# Substitutions in a minibinder against a bacterial nucleotidyltransferase domain-containing protein

Target sequence: MLSETDQQIVNRFKGLLHEQGVPVEDLIVFGSRARGDAETDSDLDILIVVSRKDKEVVRIVDHCAWEIGFNESIIIQPVVMTHQQAYESPERVSLLMQAVREEGVHV

Starting binder: SLEDYLDEEERERYNLKRQIQEVALKSKNDPELKKLFDKVFDNVEDITMDEAAEMLVDNADEETADRLEDILLKSKENNEFSEKVLEAIKKRR

Folding the sequences together gives this model.
């Protein structure tokens, strides 16, 4: 469950990703902020599921995370996966994806 | 944390980005430093920690580098990236 402040930050991040043309299919917050046991300075860990992943998409996501994080005085840590990586390939059983399934908050 | 789920190469990339952001947040009220960090982050997937520190300092004019040095020297906590930035500033002199 996300705090109201974290939801506002994620909404701004999502908006910027859209504005910059990132082909986002899903956004999932995981880690301490999703579990509700975050400290003030905890990172915001977020999985961005995209329909297409290349160097340019990754660069834009990094930029958006940096920009929003800087403005909100937190560290946003993005992970970018294609739909296939997240849901259909062997990576879907990784420790990361297990954590996302167990504690993730779709936003 | 995300670091717990990463392989060694991914963890190094994660740590680099995190450390740069930690240093950047110390200089939040300085728009010239923000521009320099923007440039570093635009290249962050392709550079090492040493290259990031050198990029930040090499693109700073003398006054901006002095302000960055002052911020880092007054900081109670420094990370590896901040130490490399201080070294790069010292070498410039």
């Amino acid at each position: 469950m996300l705090s109201e402040t974290d939801q506002q930050i994620v909404n701004r991040f999502k908006g910027l990703l859209h504005e910059q043309g990132v082909p986002v299919e899903d956004l999932i917050v995981f880690g301490s902020r999703a579990r509700g046991d975050a400290e003030t300075d905890s990172d915001l860990d977020i999985l961005i599921v995209v329909s297409r992943k290349d160097k340019e998409v990754v660069r834009i996501v990094d930029h958006c995370a940096w920009e929003i994080g800087f403005n909100e005085s937190i560290i946003i840590q993005p992970v970018v996966m294609t739909h296939q990586q997240a849901y259909e390939s062997p990576e879907r059983v990784s420790l990361l994806m297990q954590a996302v399934r167990e504690e993730g908050v779709h936003v | 944390s995300l670091e717990d789920y990463l392989d060694e190469e991914e963890r190094e990339r994660y740590n680099l980005k995190r450390q740069i952001q930690e240093v950047a947040l110390k200089s939040k009220n300085d728009p010239e430093l923000k521009k320099l960090f923007d440039k570093v982050f635009d290249n962050v997937e392709d550079i090492t920690m040493d290259e990031a520190a050198e990029m930040l300092v090499d693109n700073a004019d003398e006054e901006t580098a002095d302000r960055l040095e002052d911020i880092l020297l007054k900081s109670k906590e420094n990370n590896e990236f901040s130490e490399k930035v201080l070294e790069a500033i010292k070498k410039r002199r």

All structures and outcomes here are computed predictions about the interface, not measurements.

## Trial 1: Y14I/L25A/K28A

In binder helix 1, Y14 hydrogen-bonds to target D43 and touches Q77, while L25 meets target F70 and S73. Binder loop residue K28 lies against target F70 and hydrogen-bonds to S73 and the N71 backbone.

Predicted affinity decreases, so the starting binder remains the reference, the best design so far. I14 retains only Q77, A25 loses contact and A28 grazes F70, suggesting that these shorter side chains cannot reach enough of the target.

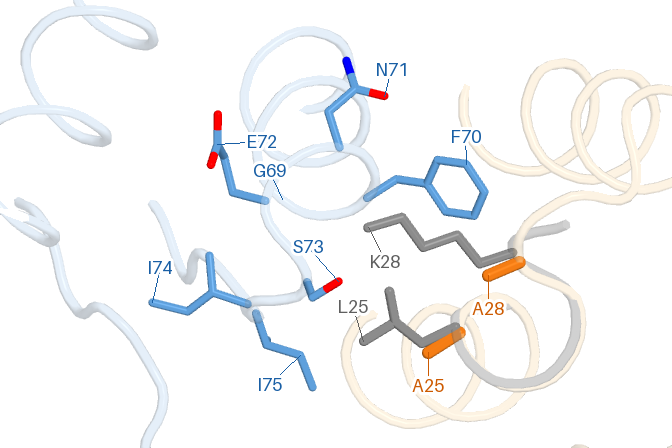
K28A and L25A near target F70 and S73, with old side chains gray, new ones orange and target residues blue. The close-ups each come from a single predicted structure, whose polar contacts are dashed; the discussion ignores those that don't recur across predictions.

## Trial 2: A24R/K28R/K34S

Binder A24, in helix 1, touches target W66, and K28 sits by F70, N71 and S73. Binder K34, in helix 2, contacts target W66 and F70 and forms a salt bridge with E67.

Predicted affinity is essentially unchanged, and the reference stays. R24 and R28 hydrogen-bond to the backbones of target W66 and F70, respectively, perhaps offsetting the disengagement of S34.

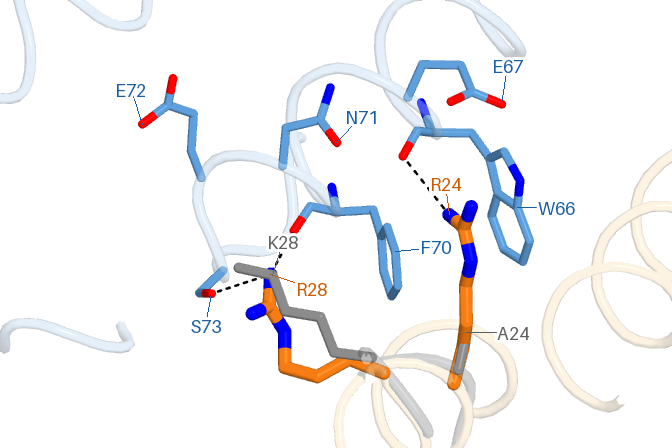
K28R and A24R beside target W66, F70 and S73.

## Trial 3: Y5D/R18P/E45K

Binder Y5, in the N-terminal loop, contacts target L95, L96 and A99. R18, in helix 1, pairs with target D43 and touches I75. E45, in helix 2, meets target V58 near the like-charged D62.

The variant is predicted to bind much more weakly. D5 hydrogen-bonds to the backbone of target L95 and L96, but K45 disengages and P18 touches only Q77. Proline removes the salt bridge and may also distort the helix.

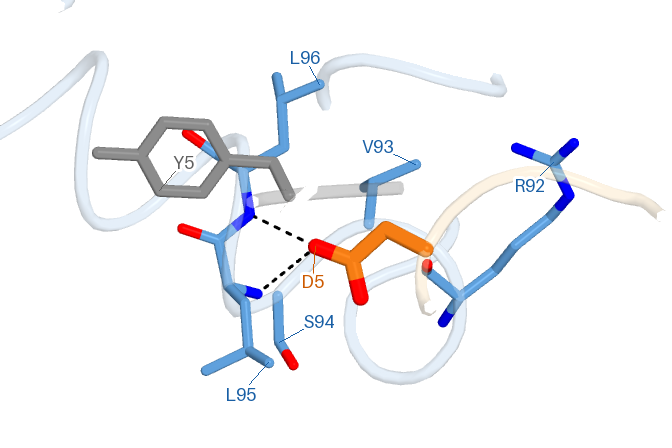
Y5D near target L95 and L96, with the old binder overlaid on the new pose.

## Trial 4: E3F/E22I/F37L

Binder E3, in the N-terminal loop, has no stable contact. E22, in helix 1, brushes target I75, and F37, in helix 2, rests against target W66.

Predicted affinity increases, and this design becomes the reference. I22 settles against target I75, L37 keeps W66 and F3 remains unengaged. A hydrocarbon plausibly suits I75 better than a carboxylate, although no substitution is tested alone.

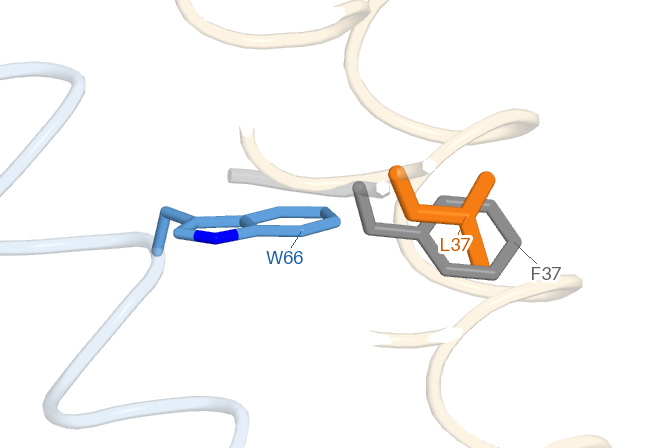
F37L beside target W66.

## Trial 5: Y14L/L25V/L37Y

Binder Y14 engages target D43 and Q77, L25 covers target F70, S73 and I74, and L37 touches target W66.

A far weaker binder is expected. Y37 keeps target W66, but L14 cannot hydrogen-bond to D43 and V25 only skims F70 and S73. Valine is probably too short for this patch.

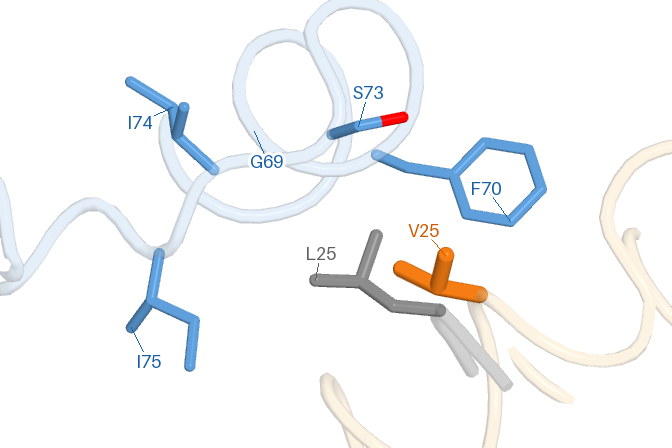
L25V near target F70, S73 and I74.

## Trial 6: Y5V/K17L/D46E

Binder Y5 lies on target L95, L96 and A99, and K17, in helix 1, forms a salt bridge with target D62. D46, in helix 2, has no lasting contact.

Predicted affinity decreases. V5 shifts to target M81, E91, S94 and L96, and E46 stays free. L17 touches target D62 without balancing its charge, a possible cost even though binder R13 now pairs with it.

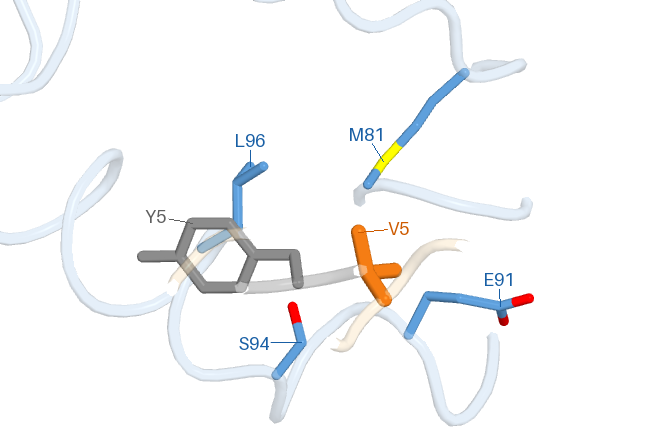
Y5V among target M81, E91, S94 and L96, with the old binder overlaid on the new pose.

## Trial 7: R18D/K28R/F41L

Binder R18 contacts target D43 and I75, and K28 engages F70 and S73. Binder F41, in helix 2, spans target D62 and W66.

Predicted affinity falls sharply. R28 preserves the lysine's contacts, while L41 retains only target W66. D18 hydrogen-bonds to target Q77 but puts a negative charge beside D43, likely turning attraction into repulsion.

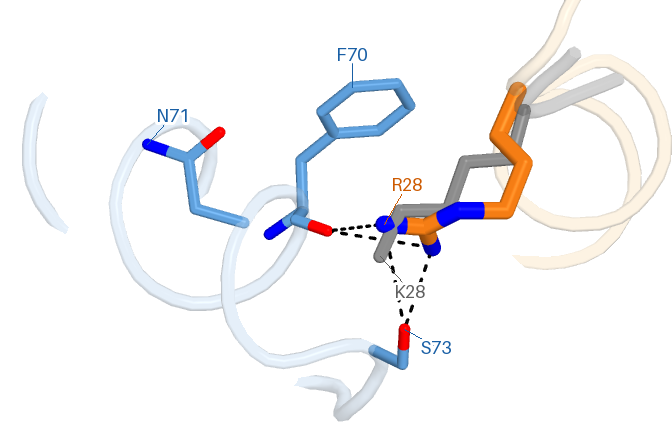
K28R beside target F70, N71 and S73.

## Trial 8: Y14R/K34L/D38E

Binder Y14 contacts target D43 and Q77, and K34 meets W66, F70 and E67. Binder D38, in helix 2, hydrogen-bonds to target W66 but sits near the acidic E67.

This design is predicted to bind more tightly and replaces the reference. R14 keeps target Q77 and hydrogen-bonds to the P78 backbone, L34 lies against F70, and E38 rests on W66. Binder F3 also engages target F30 and V79. The backbone bond and relief of repulsion from E67 may contribute, but their effects cannot be separated.

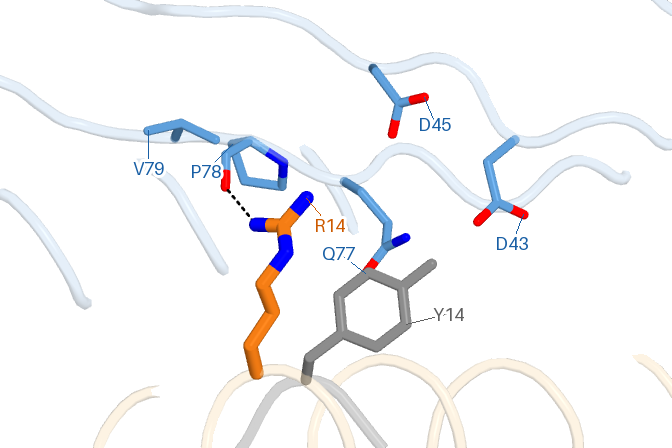
Y14R near target D43, Q77 and P78.

## Trial 9: L2I/R18E/L25I

Binder L2, in the N-terminal loop, contacts target F30, L95 and L96. R18 engages target D43, I75 and Q77, and L25 covers target F70 and S73 through I75.

The result is expected to be a weaker binder. I2 meets target F30 and V79 as binder F3 loses its hold, and I25 retains only target S73. E18 probably repels target D43, as aspartate appears to.

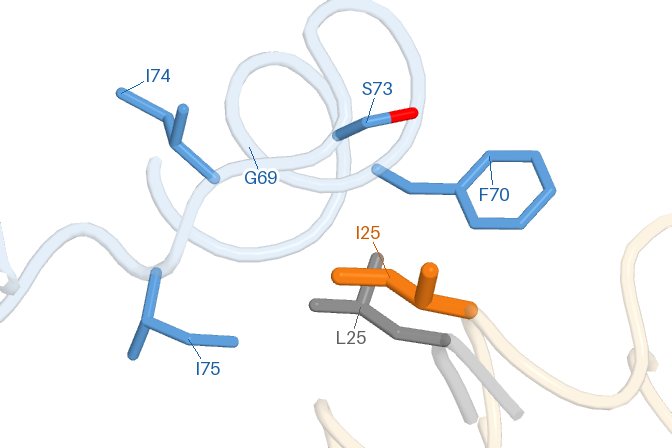
L25I near target F70, S73 and I75.

## Trial 10: Q21I/L25W/F41H

Binder Q21, in helix 1, touches target W66 and I75. L25 occupies the neighboring patch around target F70, and F41 spans target D62 and W66.

Predicted affinity decreases. Yet I21 adds target F70, W25 adds a hydrogen bond to its backbone, and H41 keeps its partners. These local contacts do not explain the decline, though distant binder F3 leaves target F30 and V79.

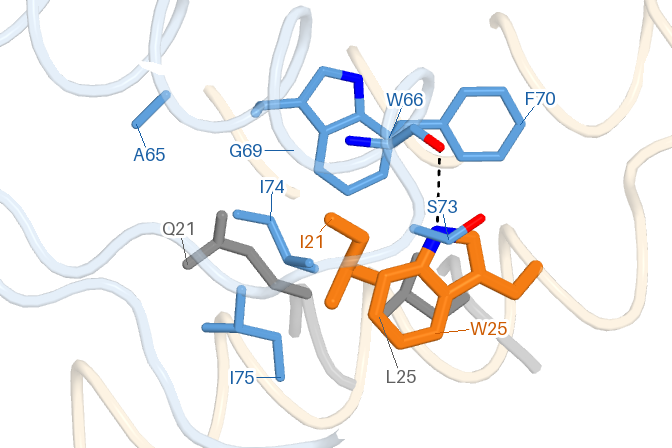
L25W and Q21I near target W66, F70 and I75.

## Trial 11: R14K/A24L/N43Y

Binder R14 contacts target Q77 and the P78 backbone, and A24 touches W66. Binder N43, in helix 2, has no steady partner.

The variant is predicted to bind more weakly. L24 adds target F70, and Y43 stays free. K14 keeps the backbone bond but loses target Q77, perhaps because it lacks arginine's broad, flat tip.

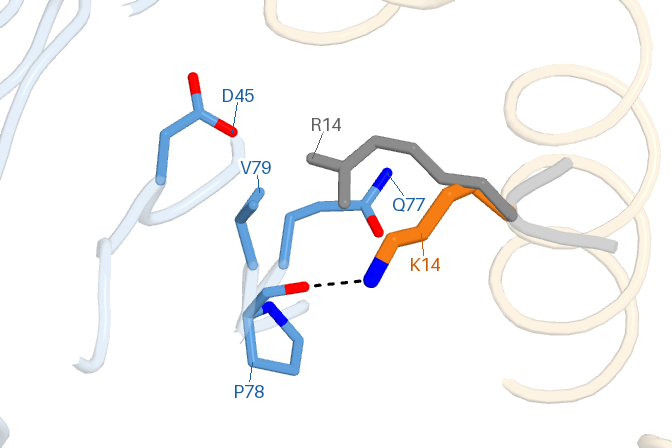
R14K beside target Q77 and P78.

## Trial 12: F3Q/L25M/L37M

Binder F3 lies against target F30, V79 and L96. L25 covers target F70 and S73 through I75, while L37 now only grazes target W66.

Predicted affinity declines. Q3 disengages, M25 loses target I75 and M37 remains marginal. Polar glutamine is probably a poor match for the hydrophobic surface under F3.

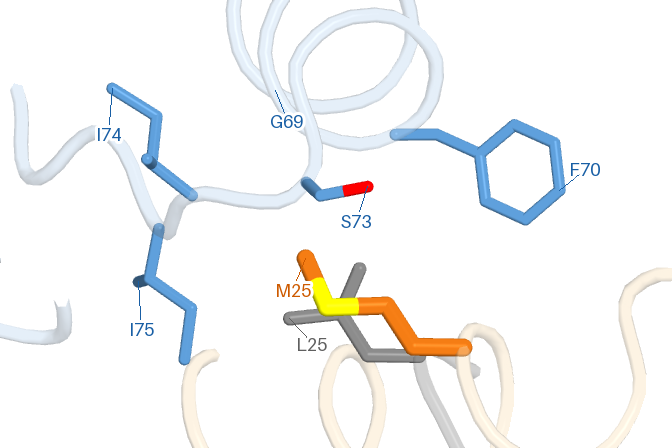
L25M near target F70, S73, I74 and I75.

## Trial 13: F3N/R18L/F41Y

Binder F3 occupies the hydrophobic patch at target F30, R18 pairs with target D43, and F41 touches target D62 and W66.

Binding is predicted to be much weaker. Y41 gains a hydrogen bond to the target D62 backbone, but N3 disengages and L18 keeps only I75. Losing the salt bridge and aromatic packing likely outweighs the new bond.

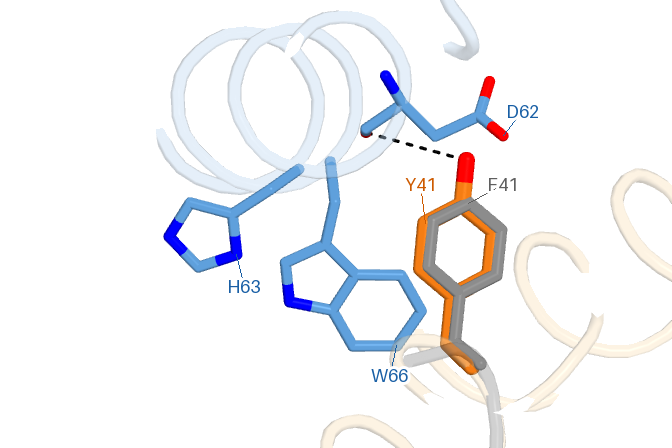
F41Y beside target D62, H63 and W66.

## Trial 14: F3E/R14Y/E38D

These substitutions restore starting residues. Binder F3 contacts target F30, V79 and L96, R14 engages Q77 and P78, and E38 touches W66.

Predicted affinity decreases. E3 has no stable partner, Y14 keeps only target Q77, and D38 skims H63 and W66. This supports the reference's residues as a group without singling one out.

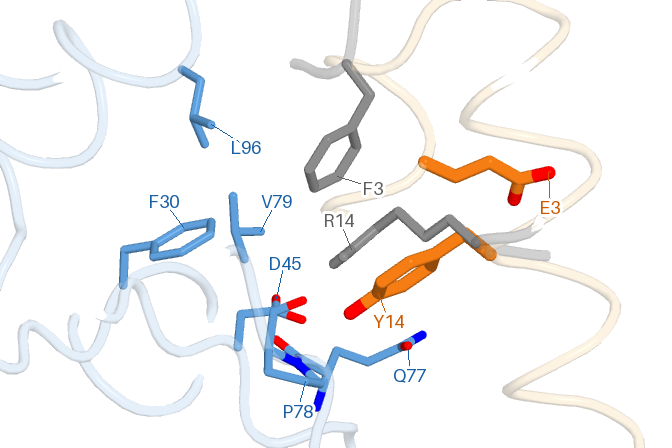
R14Y and F3E near target Q77, P78, F30 and V79.

## Trial 15: L2I/Q21L/N43Y

Binder L2 contacts target F30, L95 and L96, and Q21 meets W66 and I75. Binder N43 is unengaged.

A much weaker binder is expected. L21 adds target F70 and Y43 stays free, but I2 moves to target Q77 and V79, and binder F3 loses its contacts. As in trial 9, isoleucine's branching near the backbone may unsettle the loop.

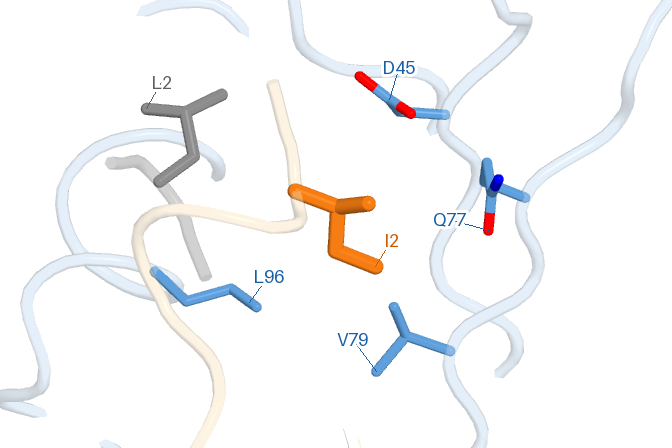
L2I near target Q77 and V79, with the old binder overlaid on the new pose.

## Trial 16: R14K/R18K/L37V

Binder R14 engages target Q77 and P78, R18 contacts D43, I75 and Q77, and L37 brushes W66.

The design is predicted to bind more weakly. V37 remains marginal. The lysines preserve the polar bonds to target P78 and D43 but lose the packing against Q77 and I75, suggesting that arginine's shape matters alongside its charge.

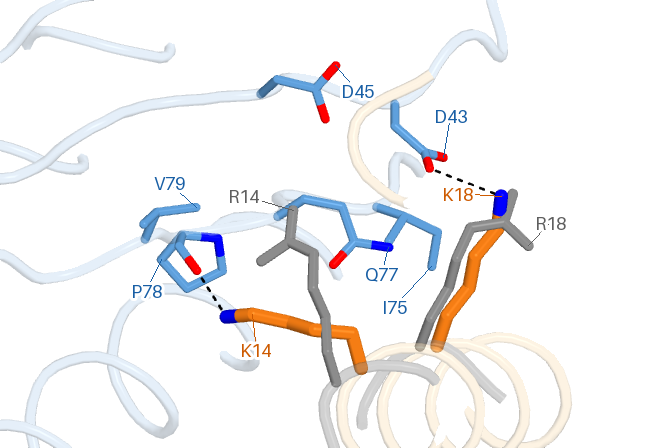
R14K and R18K near target D43, I75, Q77 and P78.

## Trial 17: L2F/I22V/F41T

Binder L2 rests on target F30, L95 and L96, I22 touches I75, and F41 spans D62 and W66.

Predicted affinity drops steeply. F2 adds target A99, but binder F3 loses target F30. V22 hardly reaches target I75 and T41 keeps only W66, so reduced packing along the helices may contribute.

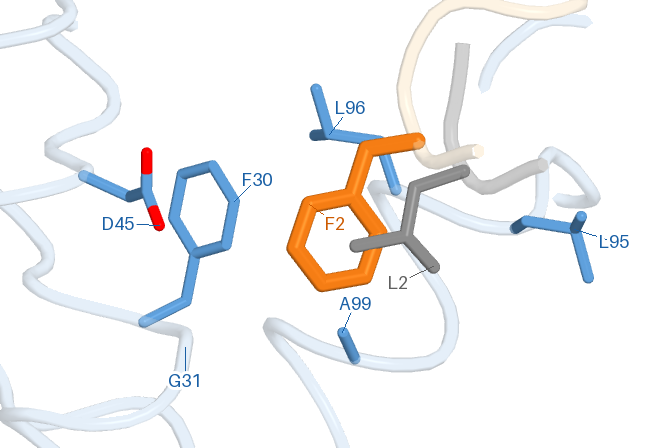
L2F among target F30, L95, L96 and A99.

## Trial 18: A24L/K28Q/L37I

Binder A24 touches target W66 and L37 grazes it. K28 hydrogen-bonds to target S73 and the F70 backbone.

Weaker binding is predicted. L24 adds target F70 and I37 meets W66, while Q28 touches F70 without the hydrogen bonds. Keeping those bonds seems to take a long, basic side chain.

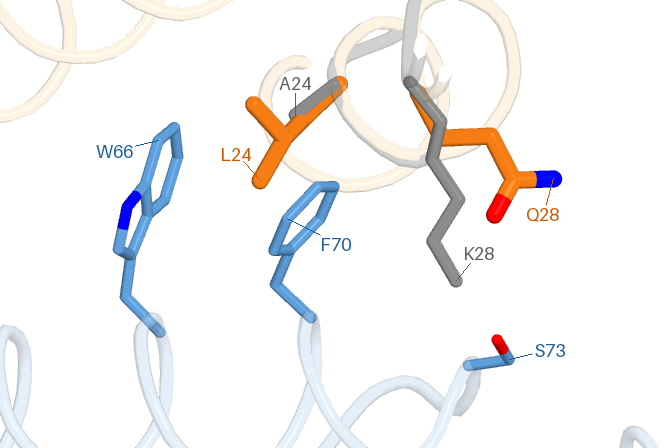
K28Q and A24L near target W66, F70 and S73.

## Trial 19: Y5F/R18I/L37F

Binder Y5 now contacts target M81, E91, S94 and L96. R18 engages target D43, I75 and Q77, and L37 brushes target W66.

Predicted affinity decreases. F5 keeps the tyrosine's partners and F37 meets target W66, but I18 retains only Q77. The missing salt bridge is a likely cost, as is binder K28 slipping off target F70.

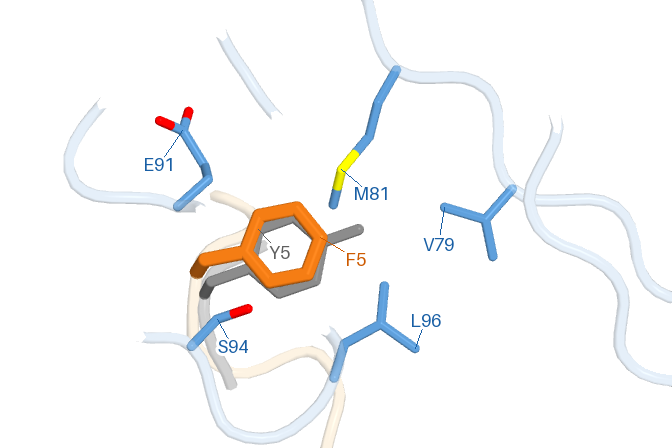
Y5F among target M81, E91, S94 and L96.

## The resulting design

The best design is the reference from trial 8, carrying E3F/Y14R/E22I/K34L/F37L/D38E. It has a confidently modelled interface and is predicted to bind much more tightly than the starting binder.

Final sequence: SLFDYLDEEERERRNLKRQIQIVALKSKNDPELLKLLEKVFDNVEDITMDEAAEMLVDNADEETADRLEDILLKSKENNEFSEKVLEAIKKRR

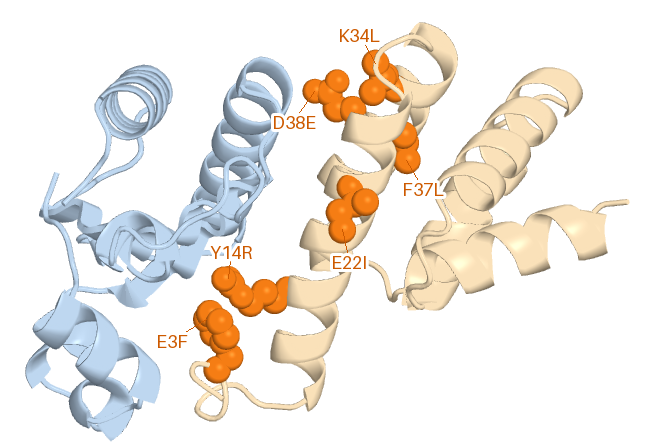
The whole final complex, with the target pale blue, the binder pale orange and substituted side chains as orange spheres.

## What this target wants from a binder

Because substitutions are tested in groups, individual preferences are inferences. In the binder's N-terminal loop, the predictions favor hydrophobic L2, F3 and Y5 over the target surface around F30, V79, M81 and L96. Along helix 1, they favor basic residues: R14 at target Q77 and P78, K17 at D62 and R18 at D43.

Around target W66, F70 and I75, they favor nonpolar packing from binder I22, L25, L34 and F41, with Q21 and E38 alongside. Lysine or arginine at binder position 28 supplies hydrogen bonds to target S73 and the nearby backbone.

The predictions disfavor acidic or uncharged residues at binder position 18, lysine in place of the arginines at 14 and 18, polar residues at 3, isoleucine at 2 and smaller side chains at 25 or 41. Extra local contacts do not reliably raise predicted affinity when established ones are lost elsewhere.